Designing a minibinder against a Dyadobacter LuxR-type domain

The binder covers a mostly helical surface of the target, an HTH luxR-type domain-containing protein from Dyadobacter. Leucines and tryptophans make much of this surface hydrophobic, with basic side chains along one edge.

Target sequence: MSENSLLTFLDNNNSWQDLAQLLRLTKREWEVVVLLSRGLGTSDIATIICVEPKSVDNYRCKIAGKLKLKGRNKLFFYCLYNRDMLEQIYRQLLSI

Starting design: RSRLARMMLRALLYYLSLLSKIMRAEEESEEEEEEDEEGERERSRIVEGFERDMKKIVAEFQQ

In silico complex, binder last:
Amino acid sequence: MSENSLLTFLDNNNSWQDLAQLLRLTKREWEVVVLLSRGLGTSDIATIICVEPKSVDNYRCKIAGKLKLKGRNKLFFYCLYNRDMLEQIYRQLLSI
Amino acid sequence: RSRLARMMLRALLYYLSLLSKIMRAEEESEEEEEEDEEGERERSRIVEGFERDMKKIVAEFQQ
């Protein structure tokens, strides 16, 4: 994946408002978003990041609130649909 | 339109680099629960800057 994912995203729509909300996510929230984008559910995510499943549910609620997405399925499908863009942003956030 | 997308990408990459520093600080020896109001304020300031720059870029393109 490359900068082309972000460029394609920006070229196709005025989605910078969505990007602004994504930039408000904390490190833990980003870990959850990236794992959701890979198709993982709450129990698998909880195992990977070493927290209780309830904690993952709480992260998902906070993320959905920040992104103004109603319902758990909306966040999951948002992450799946936007996987390439989300992974590229996360890669940039992890770089020096 | 392609120019607009590239201008927006340049701004996005800049603000991602600023946020990367915050995210790195959150990793160092800090407990997950120790996010503080200063970190939240700094993140908010960066995002507000991003929003201002994106609005300016879009406005200039539409002139």

The binder has 63 residues, forming two helices joined by an acidic loop. All structures and outcomes here are computed, and no affinity is measured. Residues belong to the binder unless assigned to the target, and the running best is initially the starting design.

What is the expected affinity change for the E48F/M54Q mutant? Prediction: a large decrease.

Met54, on the second helix, lies against the target's Trp16. Gln54 hydrogen-bonds to that residue's backbone instead, and Glu51 and Lys55 also lose their hold on it. Phe48 finds no steady partner. Lost hydrophobic packing is the likely cost, though the mutations are not separated.

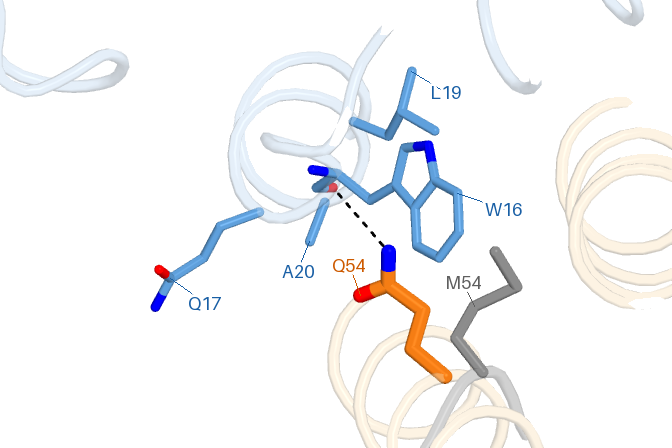
M54Q beside the target's Trp16, with the old side chain gray, the new one orange and target residues blue. Dashes in these pictures mark polar contacts in a single prediction; only those that persist from model to model count as bonds in the text.

Is E26Y/E32V expected to be good or bad for binding? Prediction: neither.

Tyr26, on the first helix, gives up the glutamate's contact with the target's Lys27, while Val32, in the loop, loses only a faint brush with the target's Tyr59. Both contacts seem dispensable.

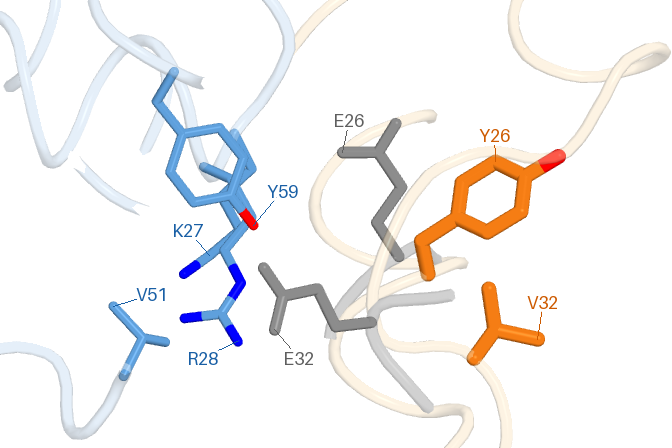
E26Y/E32V with the target's Lys27, Arg28 and Tyr59.

In predicted binding, is E32R/E40K an improvement or a regression over the running best? Prediction: neither; it performs on par.

Both glutamates only graze the target, and their positive replacements make no lasting contact. Arg1 and Ser2 gain polar bonds to the target's Asp11, without evident benefit.

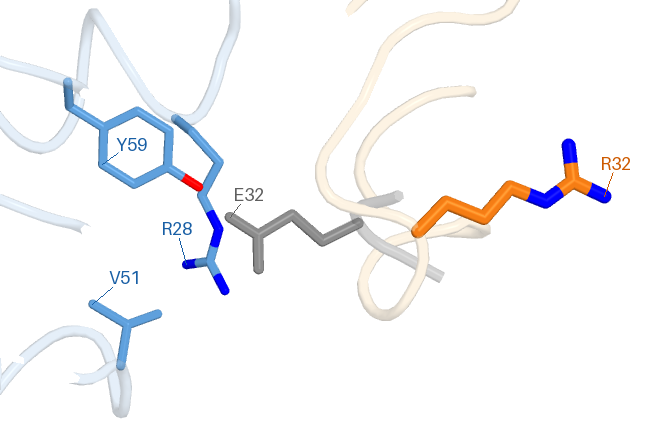
E32R near the target's Arg28, Val51 and Tyr59.

Is the L9Y/K21V mutant expected to bind the target worse? Prediction: no, better.

On the first helix, Tyr9 keeps the leucine's contacts with the target's Leu6, Leu7 and Leu10, and its longer ring also reaches the target's Asn4. Position 21 has no steady contact either way. The wider reach may help, but this pair cannot establish that. Both mutations enter the running best.

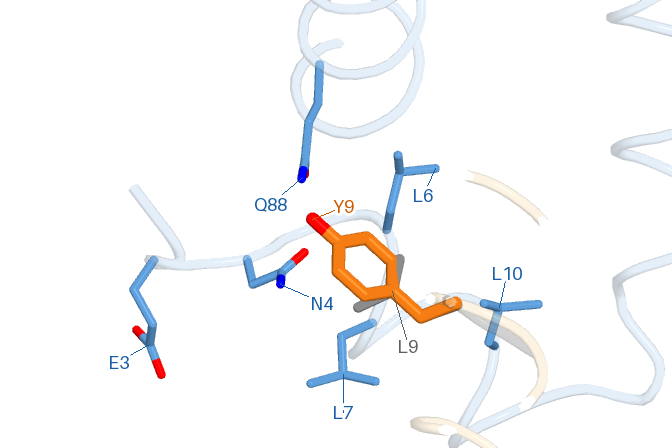
L9Y among the target's Asn4, Leu6, Leu7 and Leu10.

Should we expect E34G/G39L to be a downgrade from the running best? Prediction: no, an upgrade.

Gly34, in the loop, just brushes the target's Thr26, and Leu39, on the second helix, has no steady partner. Nearby, Glu33 now rests against the target's Arg28. Glycine may free the loop while leucine steadies the helix, but the contacts explain little. Both mutations are carried forward.

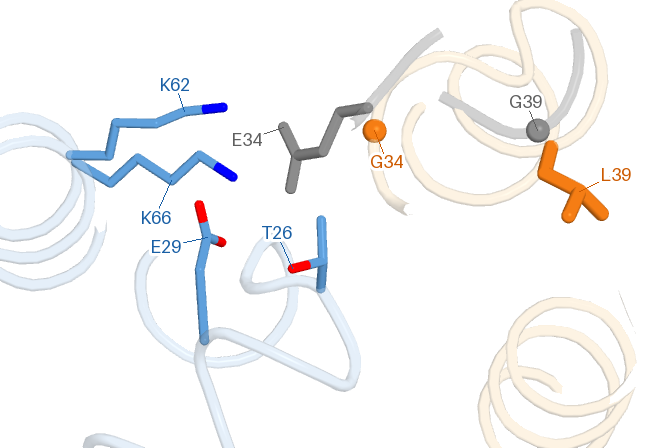
E34G/G39L near the target's Thr26 and Glu29.

How is affinity expected to change with M23L/E33A? Prediction: hardly at all.

Met23, on the first helix, touches the target's Lys27, Trp30 and Leu93. Leucine misses the tryptophan but keeps the others, which apparently suffices. Ala33 still touches the target's Arg28, without the glutamate's hydrogen bond to its backbone.

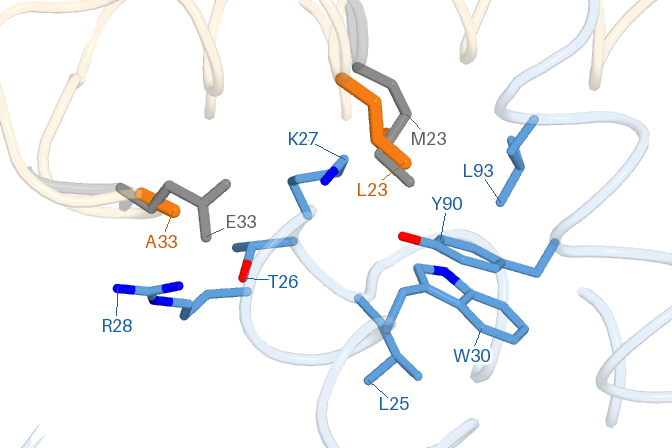
M23L/E33A with the target's Lys27, Arg28, Trp30 and Leu93.

Good or bad for predicted binding: E33A/K55R? Prediction: neither good nor bad.

Here Ala33 leaves the target's Arg28 altogether, suggesting that this loop contact matters little. Arg55, long and positive like lysine, continues to lie against the target's Trp16.

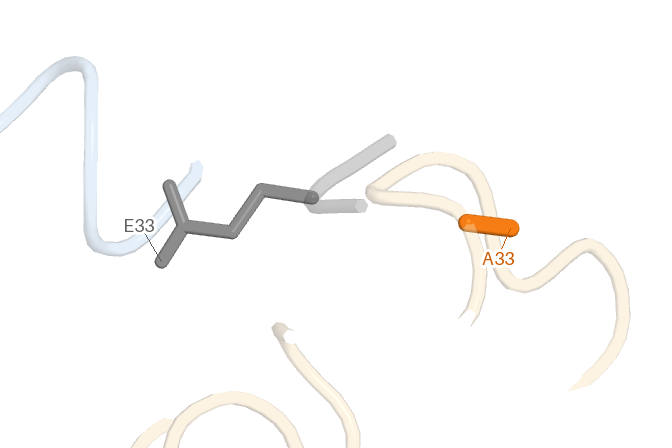
E33A, with the old binder laid onto the new pose and no target residue close enough to draw.

Does R1P/S20A improve on the running best in modelled binding, or fall behind? Prediction: it keeps level.

At the binder's tip, proline loses arginine's hydrogen bond to the target's Thr8 but still touches the target's Leu7. Ala20, on the first helix, adds the target's Ile96 to the serine's contact with the target's Leu93.

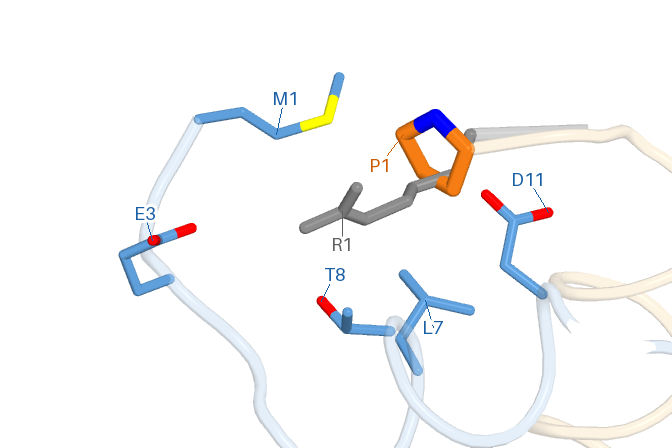
R1P beside the target's Leu7, Thr8 and Asp11.

Is R1P/E32P likely to bind worse? Prediction: no, about equally.

Pro1 now meets the target's Leu7 and Asp11, again without the hydrogen bond. Position 32 stays clear of the target, which may be why even a rigid proline is tolerated.

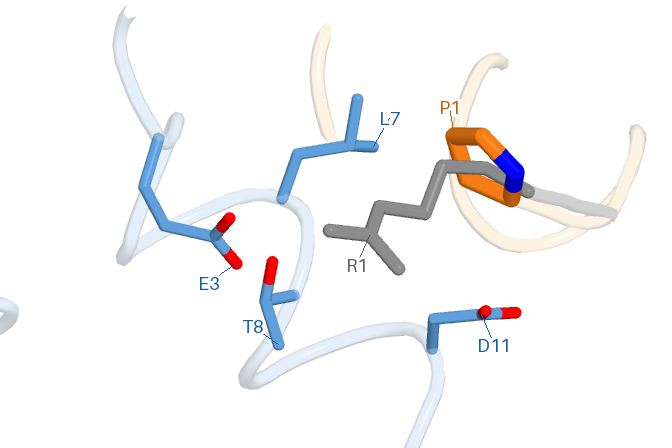
R1P with the target's Leu7, Thr8 and Asp11.

Would M8L/V47D count as a downgrade in predicted binding? Prediction: yes, a large one.

Val47, on the second helix, nestles against the target's Ala20, Leu23 and Arg24. Aspartate forms a salt bridge with the arginine but abandons the hydrophobic residues. On the first helix, Leu8 keeps the target's Leu10 but loses the methionine's reach to the target's Trp16. Either loss could be responsible; a charge beside a greasy patch is plausibly costly, even with a partner.

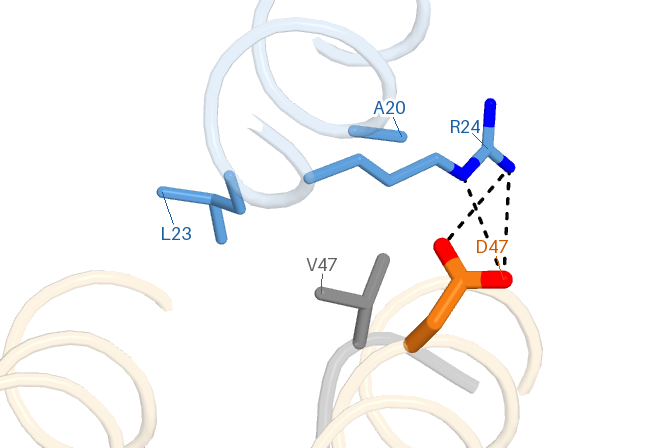
V47D facing the target's Ala20, Leu23 and Arg24.

What affinity change should we expect from S20A/A25G? Prediction: none to speak of.

Ala20 again touches the target's Leu93 and Ile96, so either small side chain seems to fit. Position 25, also on the first helix, has no steady partner as alanine or glycine.

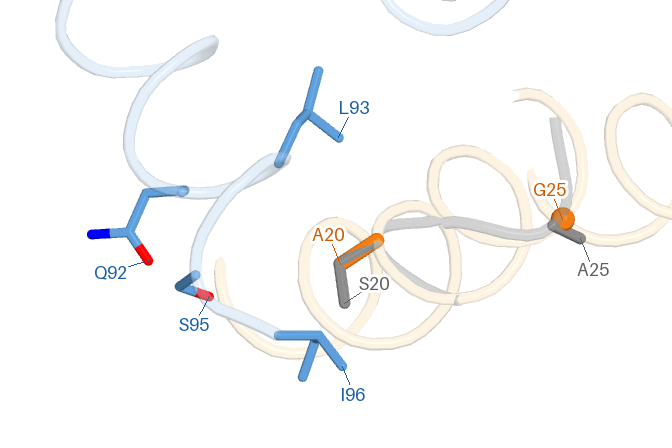
S20A/A25G with the target's Leu93 and Ile96.

Is R1P/M23L expected to help or harm binding? Prediction: neither.

Pro1 retains only the target's Leu7, and Leu23 once more holds the target's Lys27 and Leu93 without the target's Trp30. Even together, these trimmed contacts appear affordable.

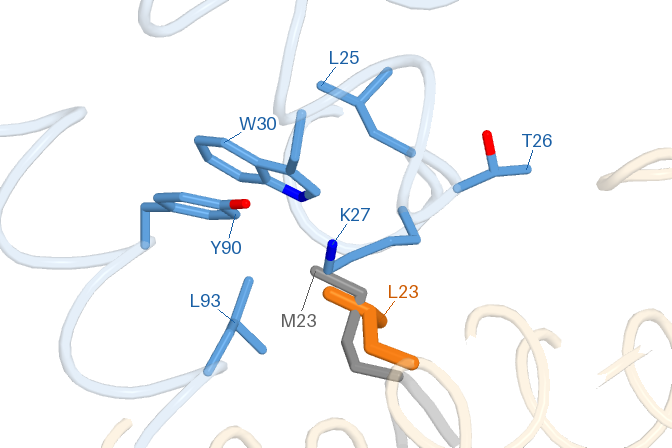
M23L among the target's Lys27, Trp30 and Leu93.

For predicted binding, is E27D/S44Q a step forward or back? Prediction: neither; it is on par.

Asp27, on the first helix, forms a salt bridge with the target's Lys27, which the glutamate simply leans on. Water may compete with such a pair at the interface's edge. Gln44, like the serine, only skims the target's Arg24.

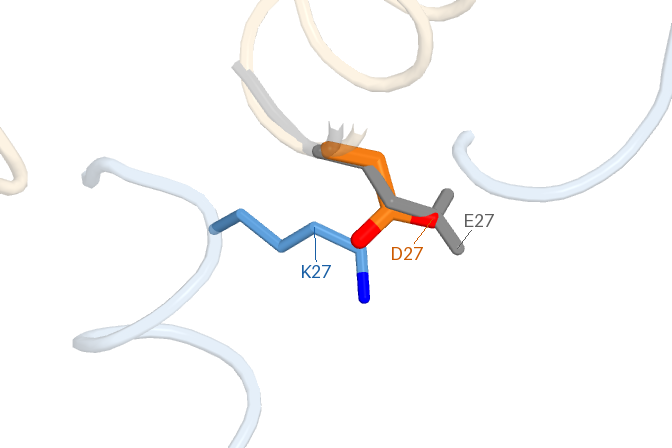
E27D beside the target's Lys27.

Do we expect weaker binding from R1P/M23F? Prediction: no, much the same.

Pro1 again gives up the target's Thr8. Phe23 keeps the methionine's partners and adds the target's Thr26 and Tyr90. The site evidently has room for a ring, though broader contact brings no clear reward.

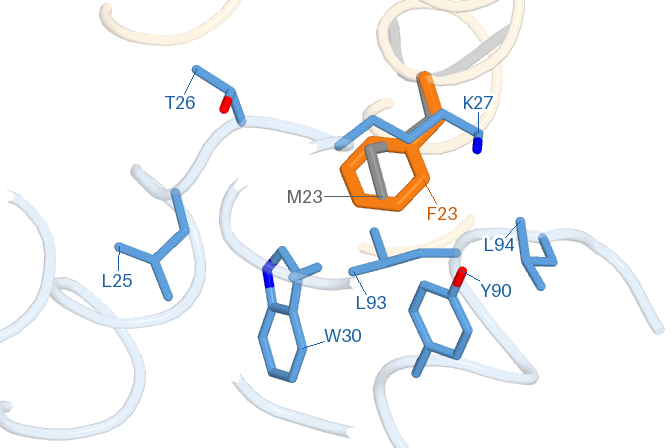
M23F with the target's Thr26, Lys27, Trp30, Tyr90 and Leu93.

Should L13F/M23N be considered a downgrade in modelled binding? Prediction: yes, a downgrade.

Phe13, on the first helix, sits more fully against the target's Gln92 than leucine does. Asn23 keeps the target's Lys27 but loses the target's Trp30 and Leu93. Since leucine and phenylalanine are tolerated at 23, a short polar side chain is the likely trouble, although Phe13 may share the blame.

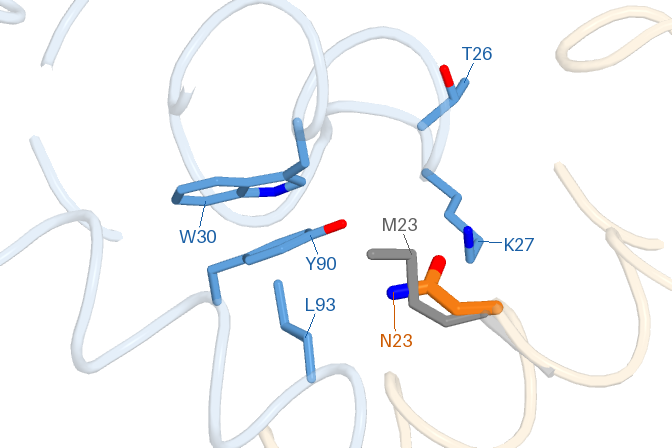
M23N near the target's Lys27, Trp30 and Leu93.

What is the expected affinity change for S44M/F50I? Prediction: a decrease.

On the second helix, Phe50 spans the target's Leu19, Ala20 and Leu23, whereas the smaller isoleucine reaches only the last. Val47 also slips off the target's Ala20, and Glu51 loses its salt bridge to the target's Arg24. Met44 makes no steady contact, so the missing ring is the likelier cause.

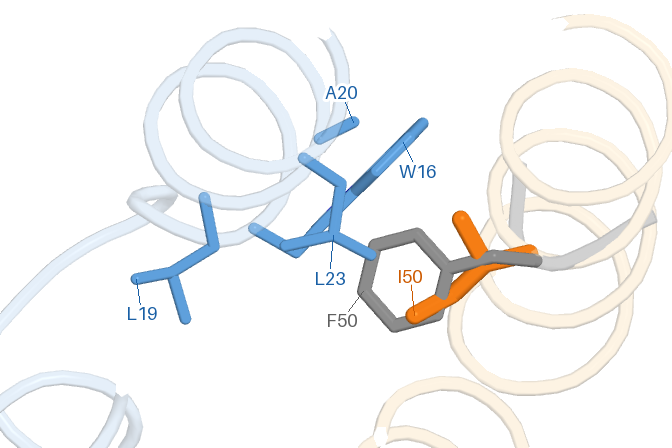
F50I against the target's Leu19, Ala20 and Leu23.

Good or bad for expected binding: R1P/Y9L? Prediction: neither.

Pro1 keeps its usual contact with the target's Leu7. Restoring Leu9 removes the tyrosine's packing and hydrogen bond with the target's Asn4 but preserves contact with the target's Leu6, Leu7 and Leu10. Those leucines seem to matter more, and we cannot credit tyrosine alone for the earlier gain.

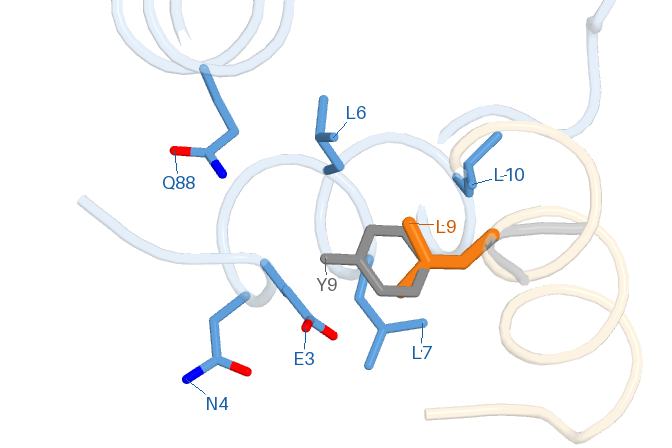
Y9L with the target's Asn4, Leu6, Leu7 and Leu10.

Is E27Y/E48A a predicted improvement or a regression? Prediction: neither; it matches the running best.

Tyr27 stays against the target's Lys27, reaches the target's Leu94 and hydrogen-bonds to the target's Glu31, so position 27 apparently need not be acidic. Ala48 drops a marginal contact with the target's Arg24. This suggests that losing Glu48 was not what hurt E48F/M54Q.

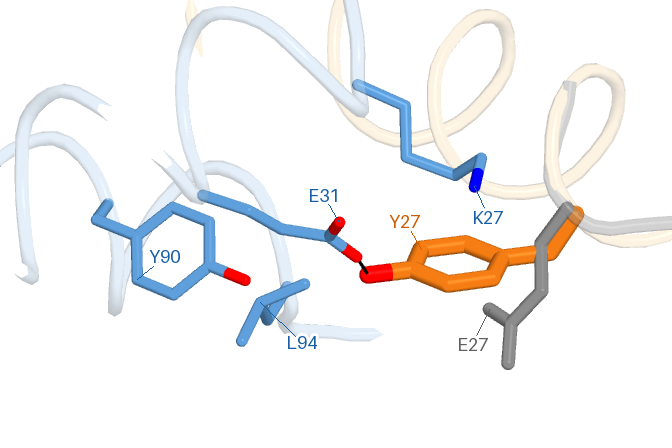
E27Y with the target's Lys27, Glu31 and Leu94.

The best design overall carries L9Y/K21V/E34G/G39L. It is predicted to bind better than the starting design, and its interface is modelled with confidence.

Final design: RSRLARMMYRALLYYLSLLSVIMRAEEESEEEEGEDEELERERSRIVEGFERDMKKIVAEFQQ

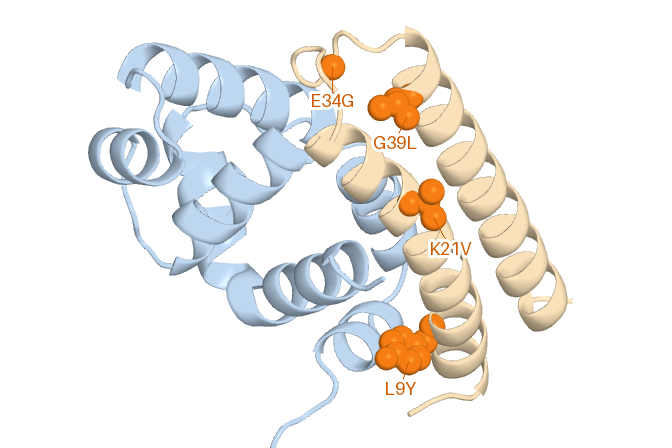
The whole final complex, with the target pale blue, the binder pale orange and side chains that differ from the start as orange spheres.

What does this target want from a binder? The predictions favor continuous hydrophobic cover, although paired mutations leave each position's share uncertain. On the second helix, they favor nonpolar Val47 and aromatic Phe50 over the target's Leu19, Ala20 and Leu23 patch, and Met54 against the target's Trp16. On the first, they favor keeping Met8 by that tryptophan, tyrosine or leucine at 9 against the target's Leu6, Leu7 and Leu10, and methionine, leucine or phenylalanine at 23 against the target's Leu93. Serine or alanine suits position 20.

Positions 1, 26, 27, 32 and 33 tolerate change, while Val21, Gly34 and Leu39 are worth keeping as parts of the favored pairs. The predictions argue against shrinking the ring at 50, and against putting polar or charged side chains at 23, 47 or 54, even when a new hydrogen bond or salt bridge comes in exchange.